# Mutational analysis of a nanobody against an anti-sigma factor antagonist

The target is an anti-sigma factor antagonist from Verrucomicrobiota.

Target sequence: MSTVIDGHLDNGILRVKLDVNRMDAFAARDFKKQVDLIWSKDVKQVELDFKQVGFIDSSGVGALLGVYKRLTNTDGQVRLTSVQAPVQSVIELLRLHRIFKIEN

Starting nanobody, numbered sequentially along the chain: EVQLVESGGGLVQAGESLRLSCAASGSIFSNIVFGWYRQPPGKQREGVAAILDEGNPFYAESVKGRFAISKANAKNTVYLQMNSLRPEDTAVYYCKVSQDFGAYWGQGTQVTVSS

Co-folded model of the target and the binder:
């Protein structure tokens, strides 16, 4: 299993750096497993650093929705930082910027 | 830099079809997204469709099933096939290319759908 994320919990915020250039079907699968490994009941919000990510497809979007769904009982926010233009375009076109807050 | 030229807009009747084209030139890199956006009269610009570098399409819910985005591999040209047009599809349609941390826009082409 290739390392896709580097994450730590900081006062209820799970801060995750995505260590891939592409959030495709392969990366999304490993991302889901690795999020499971670091997830805890103390997670109230998630911050994803997208600095390295230049590509996202439907599998990648699905993985992000999975993170969002884990937070629905807490009203927690999923924030995306350092988002590149191609990724931002996909998120905004799908009108998901309401649930994935892009903070560049 | 990237230059975008839209064409194919016009006046049509409800239920008819149009095909928009967007030719891109200049410095085109990998991992780009081509997109179509539209600005209806008096409204904010909204996303319509996008196609990933590898050909995967994405659509706004309002046009899904009626519009199809595609690209010609040899030409950095993107098309928007618009079927079953409705008066609410009336807008200026813009082509956009997103790469790295930048976006480039075309000049826009008017589409008017009369009832």
């Amino acid at each position: 299993m290739s390392t896709v994320i580097d994450g730590h919990l900081d006062n209820g915020i799970l801060r995750v750096k995505l260590d891939v250039n592409r959030m495709d079907a392969f990366a999304a699968r490993d991302f889901k497993k690795q999020v499971d490994l670091i997830w805890s009941k103390d997670v109230k919000q998630v911050e994803l650093d997208f600095k390295q990510v230049g590509f996202i497809d439907s599998s990648g979007v699905g993985a992000l929705l999975g993170v969002y769904k884990r937070l629905t009982n807490t009203d927690g926010q999923v924030r995306l930082t350092s988002v590149q233009a191609p990724v931002q375009s996909v998120i905004e076109l799908l009108r998901l910027h309401r649930i994935f807050k892009i903070e560049n | 830099e990237v230059q975008l030229v839209e064409s194919g807009g016009g006046l049509v009747q409800a239920g008819e079809s149009l095909r928009l084209s967007c030719a891109a030139s200049g410095s085109i890199f990998s991992n780009i997204v081509f997109g179509w956006y539209r600005q209806p009269p008096g409204k904010q610009r909204e996303g319509v469709a996008a196609i990933l570098d590898e050909g995967n399409p994405f659509y706004a819910e309002s046009v899904k099933g009626r519009f199809a985005i595609s690209k010609a591999n040899a030409k950095n040209t993107v098309y928007l096939q618009m079927n079953s047009l409705r008066p609410e599809d009336t807008a200026v349609y813009y082509c956009k290319v997103s790469q790295d941390f930048g976006a480039y826009w075309g000049q826009g082409t008017q589409v008017t759908v009369s009832s």

Nothing here has been measured, and all structures and effects on binding are computed predictions.

## Step 1: Y59H/F101L

The first mutations shrink two binder aromatics, Y59 in CDR2 and F101 in CDR3. Their contacts are unknown because the starting design has no reliable placement on the target. The pair reads as a probable loss in predicted affinity, so the starting design remains the baseline, the best design so far. The variant's placement is also uncertain, leaving the loss unexplained.

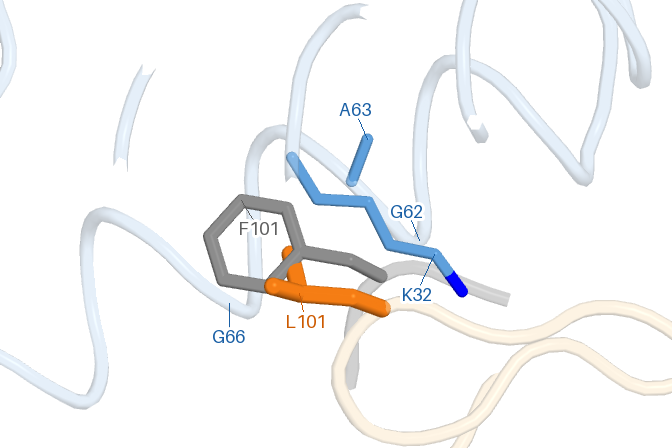
Binder mutation F101L, with the old binder laid onto the new pose, showing the old side chain in gray, the new in orange and target K32, G62, A63 and G66 in blue. In every panel, a dashed line is a polar contact in that particular model; only those that persist from model to model count as bonds in the text.

## Step 2: N31D/F58T

Binder N31 in CDR1 gains a negative charge and F58 in CDR2 loses its ring; neither has assignable contacts. The predicted interface is likely worse than the baseline's, and both mutations are dropped. Without a dependable pose, the loss cannot be traced to either.

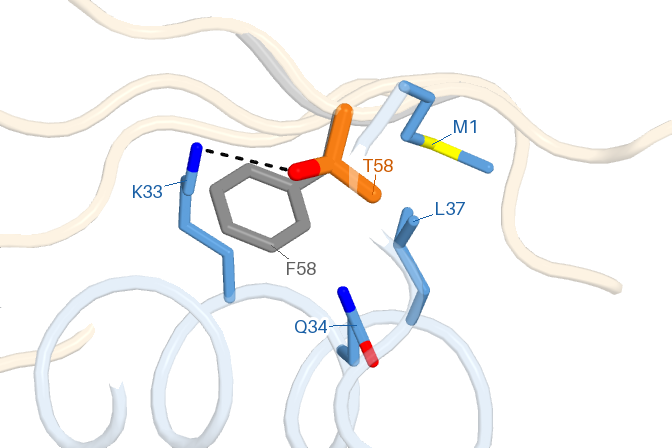
Binder mutation F58T, with the old binder laid onto the new pose, beside target M1, K33, Q34 and L37.

## Step 3: D100G

Binder D100 in CDR3, its contacts likewise unknown, loses its acidic side chain. Once D100G is introduced, the nanobody is predicted to bind more tightly, and it becomes the baseline. The G100 backbone hydrogen-bonds to the backbone of target A85. Glycine may allow the loop the shape or close approach this bond requires, although removing the charge could also help.

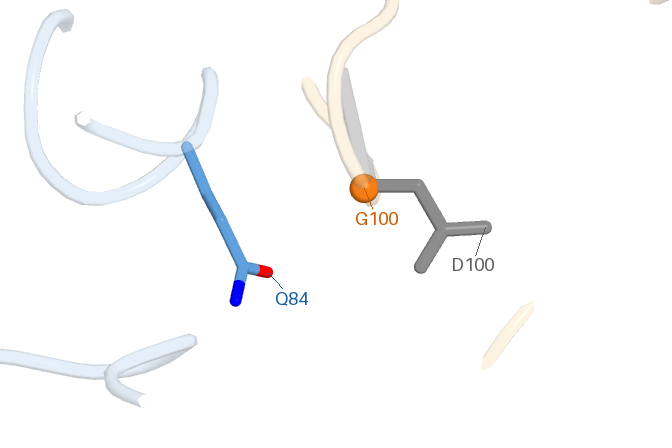
Binder mutation D100G beside target Q84.

## Step 4: F58Y

This mutation adds a hydroxyl to binder F58, which rests against target D57, V90 and L94. The prediction points to a loss in affinity, so phenylalanine stays. Y58 hydrogen-bonds to the backbone of target S58 but retains only L94 of its packing partners. The new bond apparently fails to repay the lost packing.

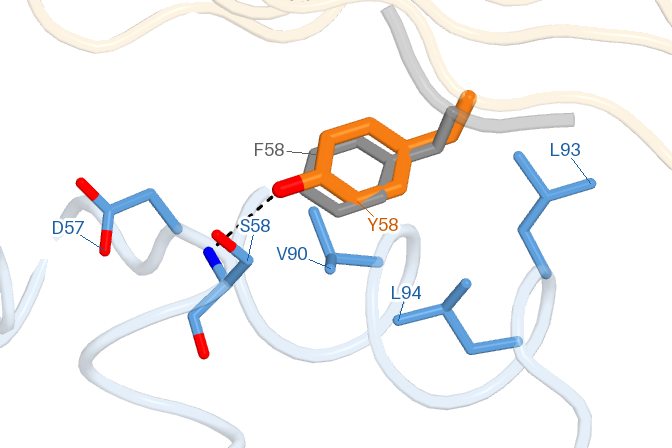
Binder mutation F58Y among target D57, S58, V90, L93 and L94.

## Step 5: Q99V

Binder Q99 in CDR3, which only grazes target A85 and P86, becomes valine. The modelled interface is likely on a par with the baseline's, and Q99 is retained. Valine brushes the same two residues, suggesting that neither side chain engages the target enough to matter.

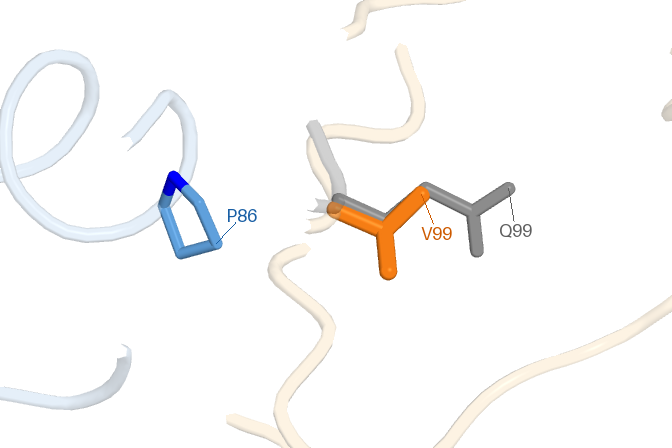
Binder mutation Q99V near target P86.

## Step 6: S98A

Binder S98 in CDR3 lies against target A85 and P86 and hydrogen-bonds to target S89. With alanine in its place, the nanobody is expected to bind neither more tightly nor more weakly, and the baseline stands. A98 keeps the packing and loses the bond. That bond seems to offer little net benefit, perhaps because water can satisfy the same groups.

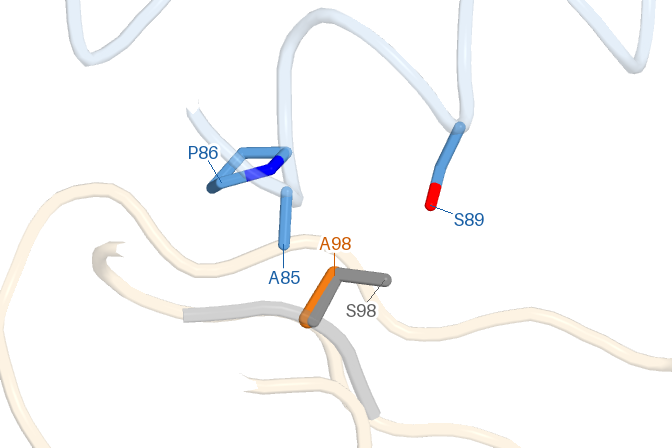
Binder mutation S98A with target A85, P86 and S89.

## Step 7: N56S/F101Y

Binder N56 in CDR2 has no lasting target contact, whereas F101 lies along target S82, V83 and Q84. Mutating both reads as a probable gain in predicted affinity, and the pair joins the baseline.

Binder S56 still has no steady partner, while Y101 keeps target Q84 and hydrogen-bonds to the backbone of target S82. Elsewhere, binder E54 loses a salt bridge to target R22 and sits near the like charge of target D57. The tyrosine's bond plausibly outweighs these costs, but the step does not separate the two mutations.

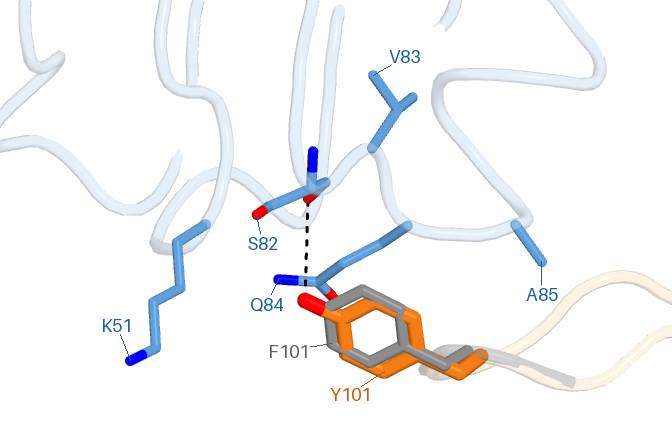
Binder mutation F101Y with target K51, S82, V83, Q84 and A85.

## Step 8: N31R

Binder N31, which hydrogen-bonds to target R22, becomes arginine. The computed interface is likely far worse than the baseline's, and the mutation is discarded. The variant can no longer be placed reliably. A long, positive side chain beside target R22 would probably bring repulsion and crowding where a small amide had fitted.

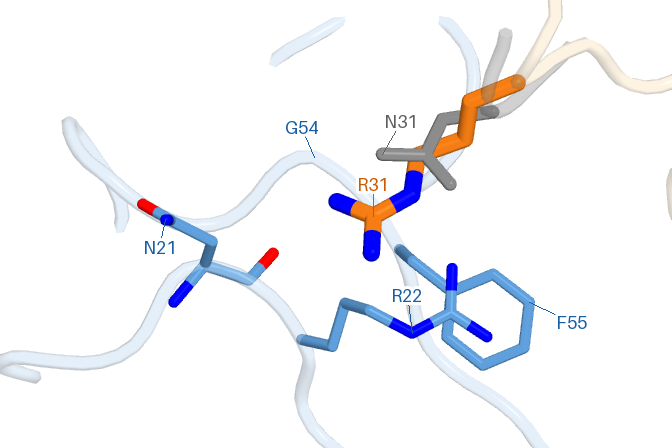
Binder mutation N31R, laid onto the earlier design's pose, with target N21, R22, G54 and F55.

## Step 9: F58Y

In the present baseline, binder F58 contacts target D57, S58, V90, L93 and L94. Once F58Y is introduced, predicted binding becomes much weaker, and phenylalanine is again kept. Y58 bonds to the backbone of target S58 as before and touches D57 and L94, but gives up V90 and L93. Both tyrosine variants lose target V90, suggesting that accommodating the hydroxyl draws the ring off this hydrophobic helix face.

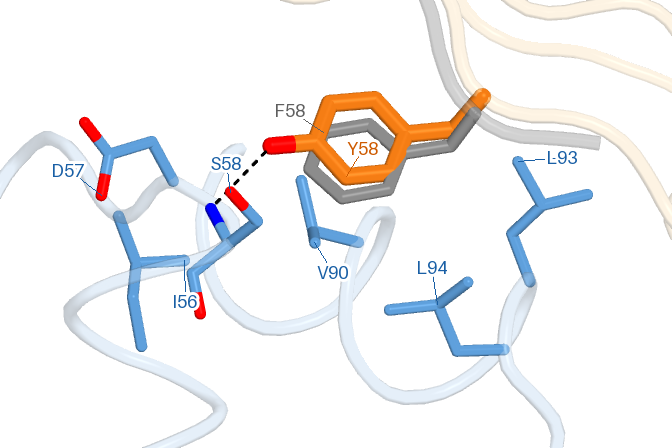
Binder mutation F58Y with target I56, D57, S58, V90, L93 and L94.

## Step 10: L52K/G102W

Binder L52 in CDR2 sits against target F55 and D57, and binder G102 in CDR3 just reaches target A85. The prediction for this pair is a large loss in affinity, so neither mutation is kept. No trustworthy pose emerges. Lysine may be costly to bury against target F55, despite the nearby acid, or tryptophan may distort CDR3; either could be responsible.

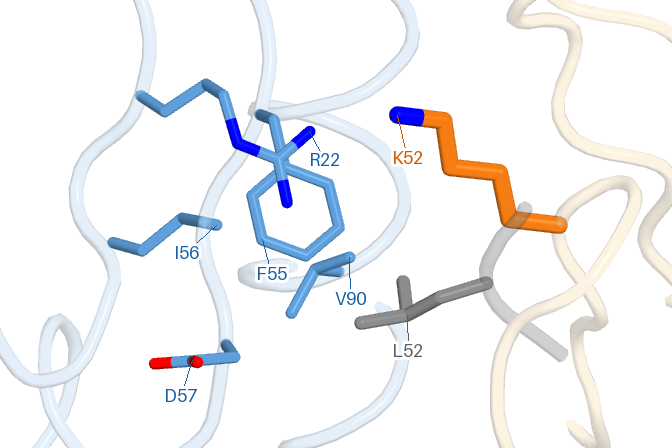
Binder mutation L52K with target R22, F55, I56, D57 and V90.

## Step 11: F29S/V33L

Both mutations fall in the binder's CDR1, where F29 has no persistent target contact and V33 touches target P86. The predicted interface is likely better than the baseline's, and both are carried forward.

Binder S29 makes no steady contact either, but L33 reaches target V90 as well as P86. Binder D53 also gains a salt bridge to target R22 and packing against F55, and binder Y101 settles against target S82. Leucine's extra reach may seat the nanobody better, though a contribution from F29S cannot be excluded.

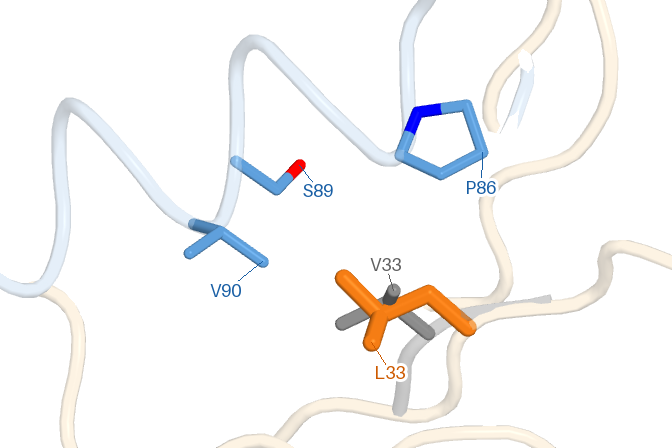
Binder mutation V33L with target P86, S89 and V90.

## Step 12: S98A

Binder S98 still contacts target A85 and P86 and hydrogen-bonds to S89. With S98A introduced into this background, the nanobody is predicted to bind more tightly, giving a new baseline.

Alanine again keeps the packing without the bond, but now other contacts shift. Binder L33 trades target V90 for S89, binder L52 trades target D57 for P86, and binder E54 leaves target F55. Since the same mutation is neutral in step 6, its benefit probably depends on repacking that the intervening mutations permit.

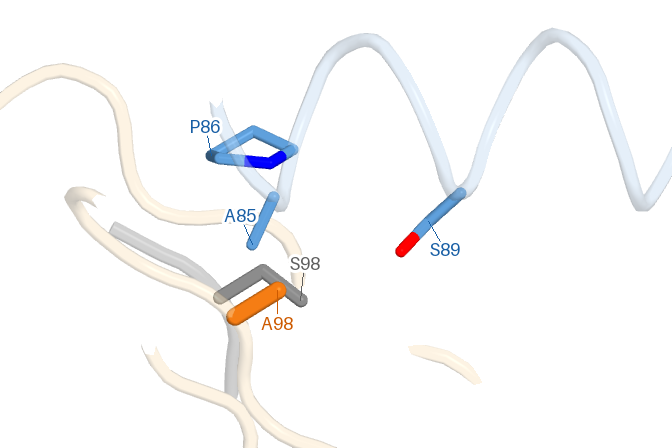
Binder mutation S98A beside target A85, P86 and S89.

## Step 13: L33W

Binder L33, now against target P86 and S89, becomes tryptophan. The modelled interface is likely much poorer than the baseline's, so leucine stays. W33 keeps both partners and adds target L93, so the contacts alone do not explain the loss. The bulky ring may strain the fit of the surrounding loops.

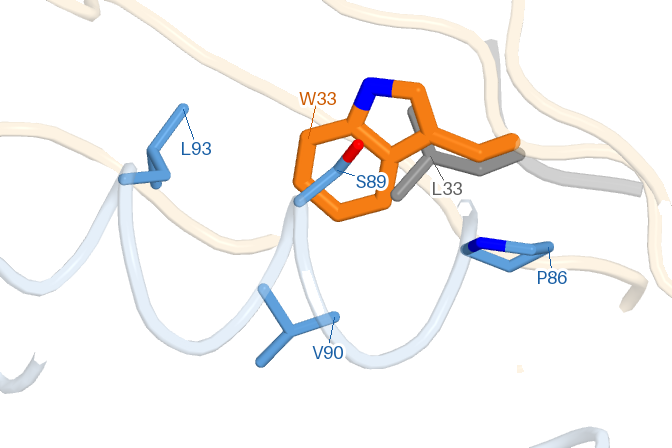
Binder mutation L33W with target P86, S89, V90 and L93.

## Step 14: A50W

Binder A50 in CDR2, in marginal contact with target L93, becomes tryptophan. The predicted interface likely falls far below the baseline's, and alanine is retained. The variant has no well-defined pose. A light contact need not imply spare room, and tryptophan may simply be too large here.

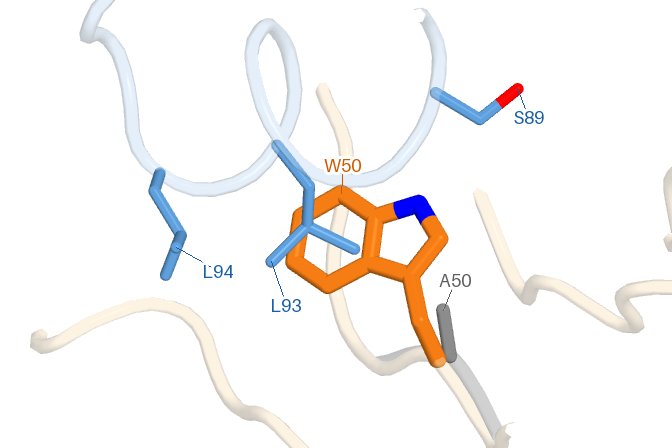
Binder mutation A50W, laid onto the earlier design's pose, with target S89, L93 and L94.

## Step 15: G102S

Binder G102, which skims target A85, gains a small polar side chain. Once G102S is introduced, expected binding is about the same, and the baseline is unchanged. Serine touches target A85 just as lightly, consistent with a peripheral position that tolerates a small addition.

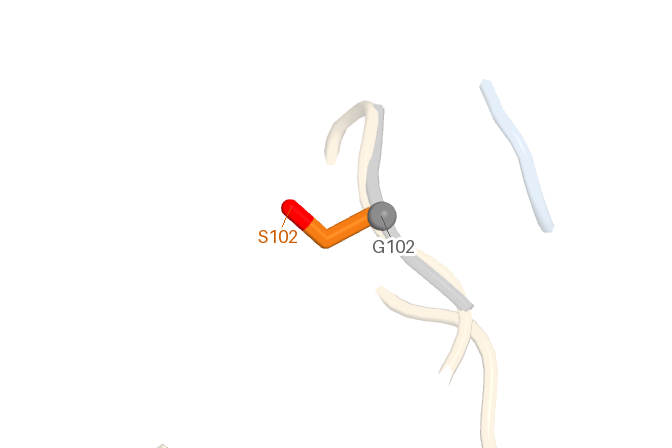
Binder mutation G102S, with no target residue close enough to be drawn.

## Step 16: L52V/D53E

Binder L52 contacts target F55, I56 and P86, while binder D53 forms a salt bridge with target R22 and leans on F55. Shortening the first and lengthening the second reads as a probable loss in predicted affinity, and both are dropped. V52 reaches only target F55, and E53 keeps the salt bridge but loses F55. Reduced packing is the likely cause, although each mutation's share is unknown.

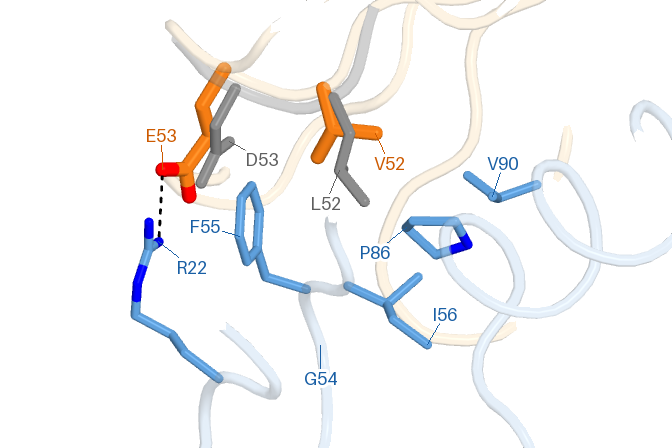
Binder mutations L52V/D53E with target R22, G54, F55, I56, P86 and V90.

## The design carrying F29S/V33L/N56S/S98A/D100G/F101Y

The best design overall is the baseline from step 12. It is predicted to bind far better than the starting nanobody, and its interface is modelled with confidence.

Final sequence: EVQLVESGGGLVQAGESLRLSCAASGSISSNILFGWYRQPPGKQREGVAAILDEGSPFYAESVKGRFAISKANAKNTVYLQMNSLRPEDTAVYYCKVAQGYGAYWGQGTQVTVSS

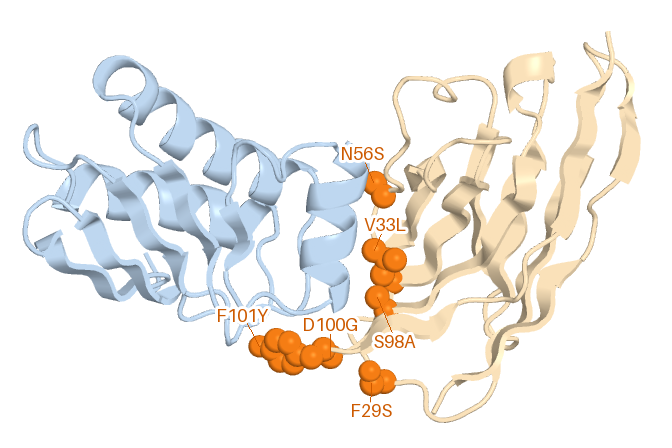
The final complex, with the target in pale blue, the binder in pale orange and the side chains that differ from the start as orange spheres.

The predictions favor closely fitted nonpolar side chains over the target's helical stretch from A85 to L94 and its loop from F55 to D57. On the binder, these are leucine at 33 against target P86 and S89, leucine at 52 spanning target F55, I56 and P86, and phenylalanine at 58 against target D57, V90 and L94. Alanine at 98 suits target A85 and P86, with an advantage over serine only in the later background.

Polar contacts complete the interface. Target R22 pairs with a neutral amide at binder 31 and a short acid at 53, while binder K96, never varied, hydrogen-bonds to target S89. Glycine at binder 100 and tyrosine at 101 bond to the target backbone at A85 and S82, respectively.

The predictions disfavor arginine at binder 31, tyrosine at 58 and tryptophan at 33 or 50. Both pairs that replace binder L52 also fare worse, whereas Q99V and G102S make no real difference. On this surface, the predictions favor an added hydrogen bond or a larger side chain only where the hydrophobic fit is preserved.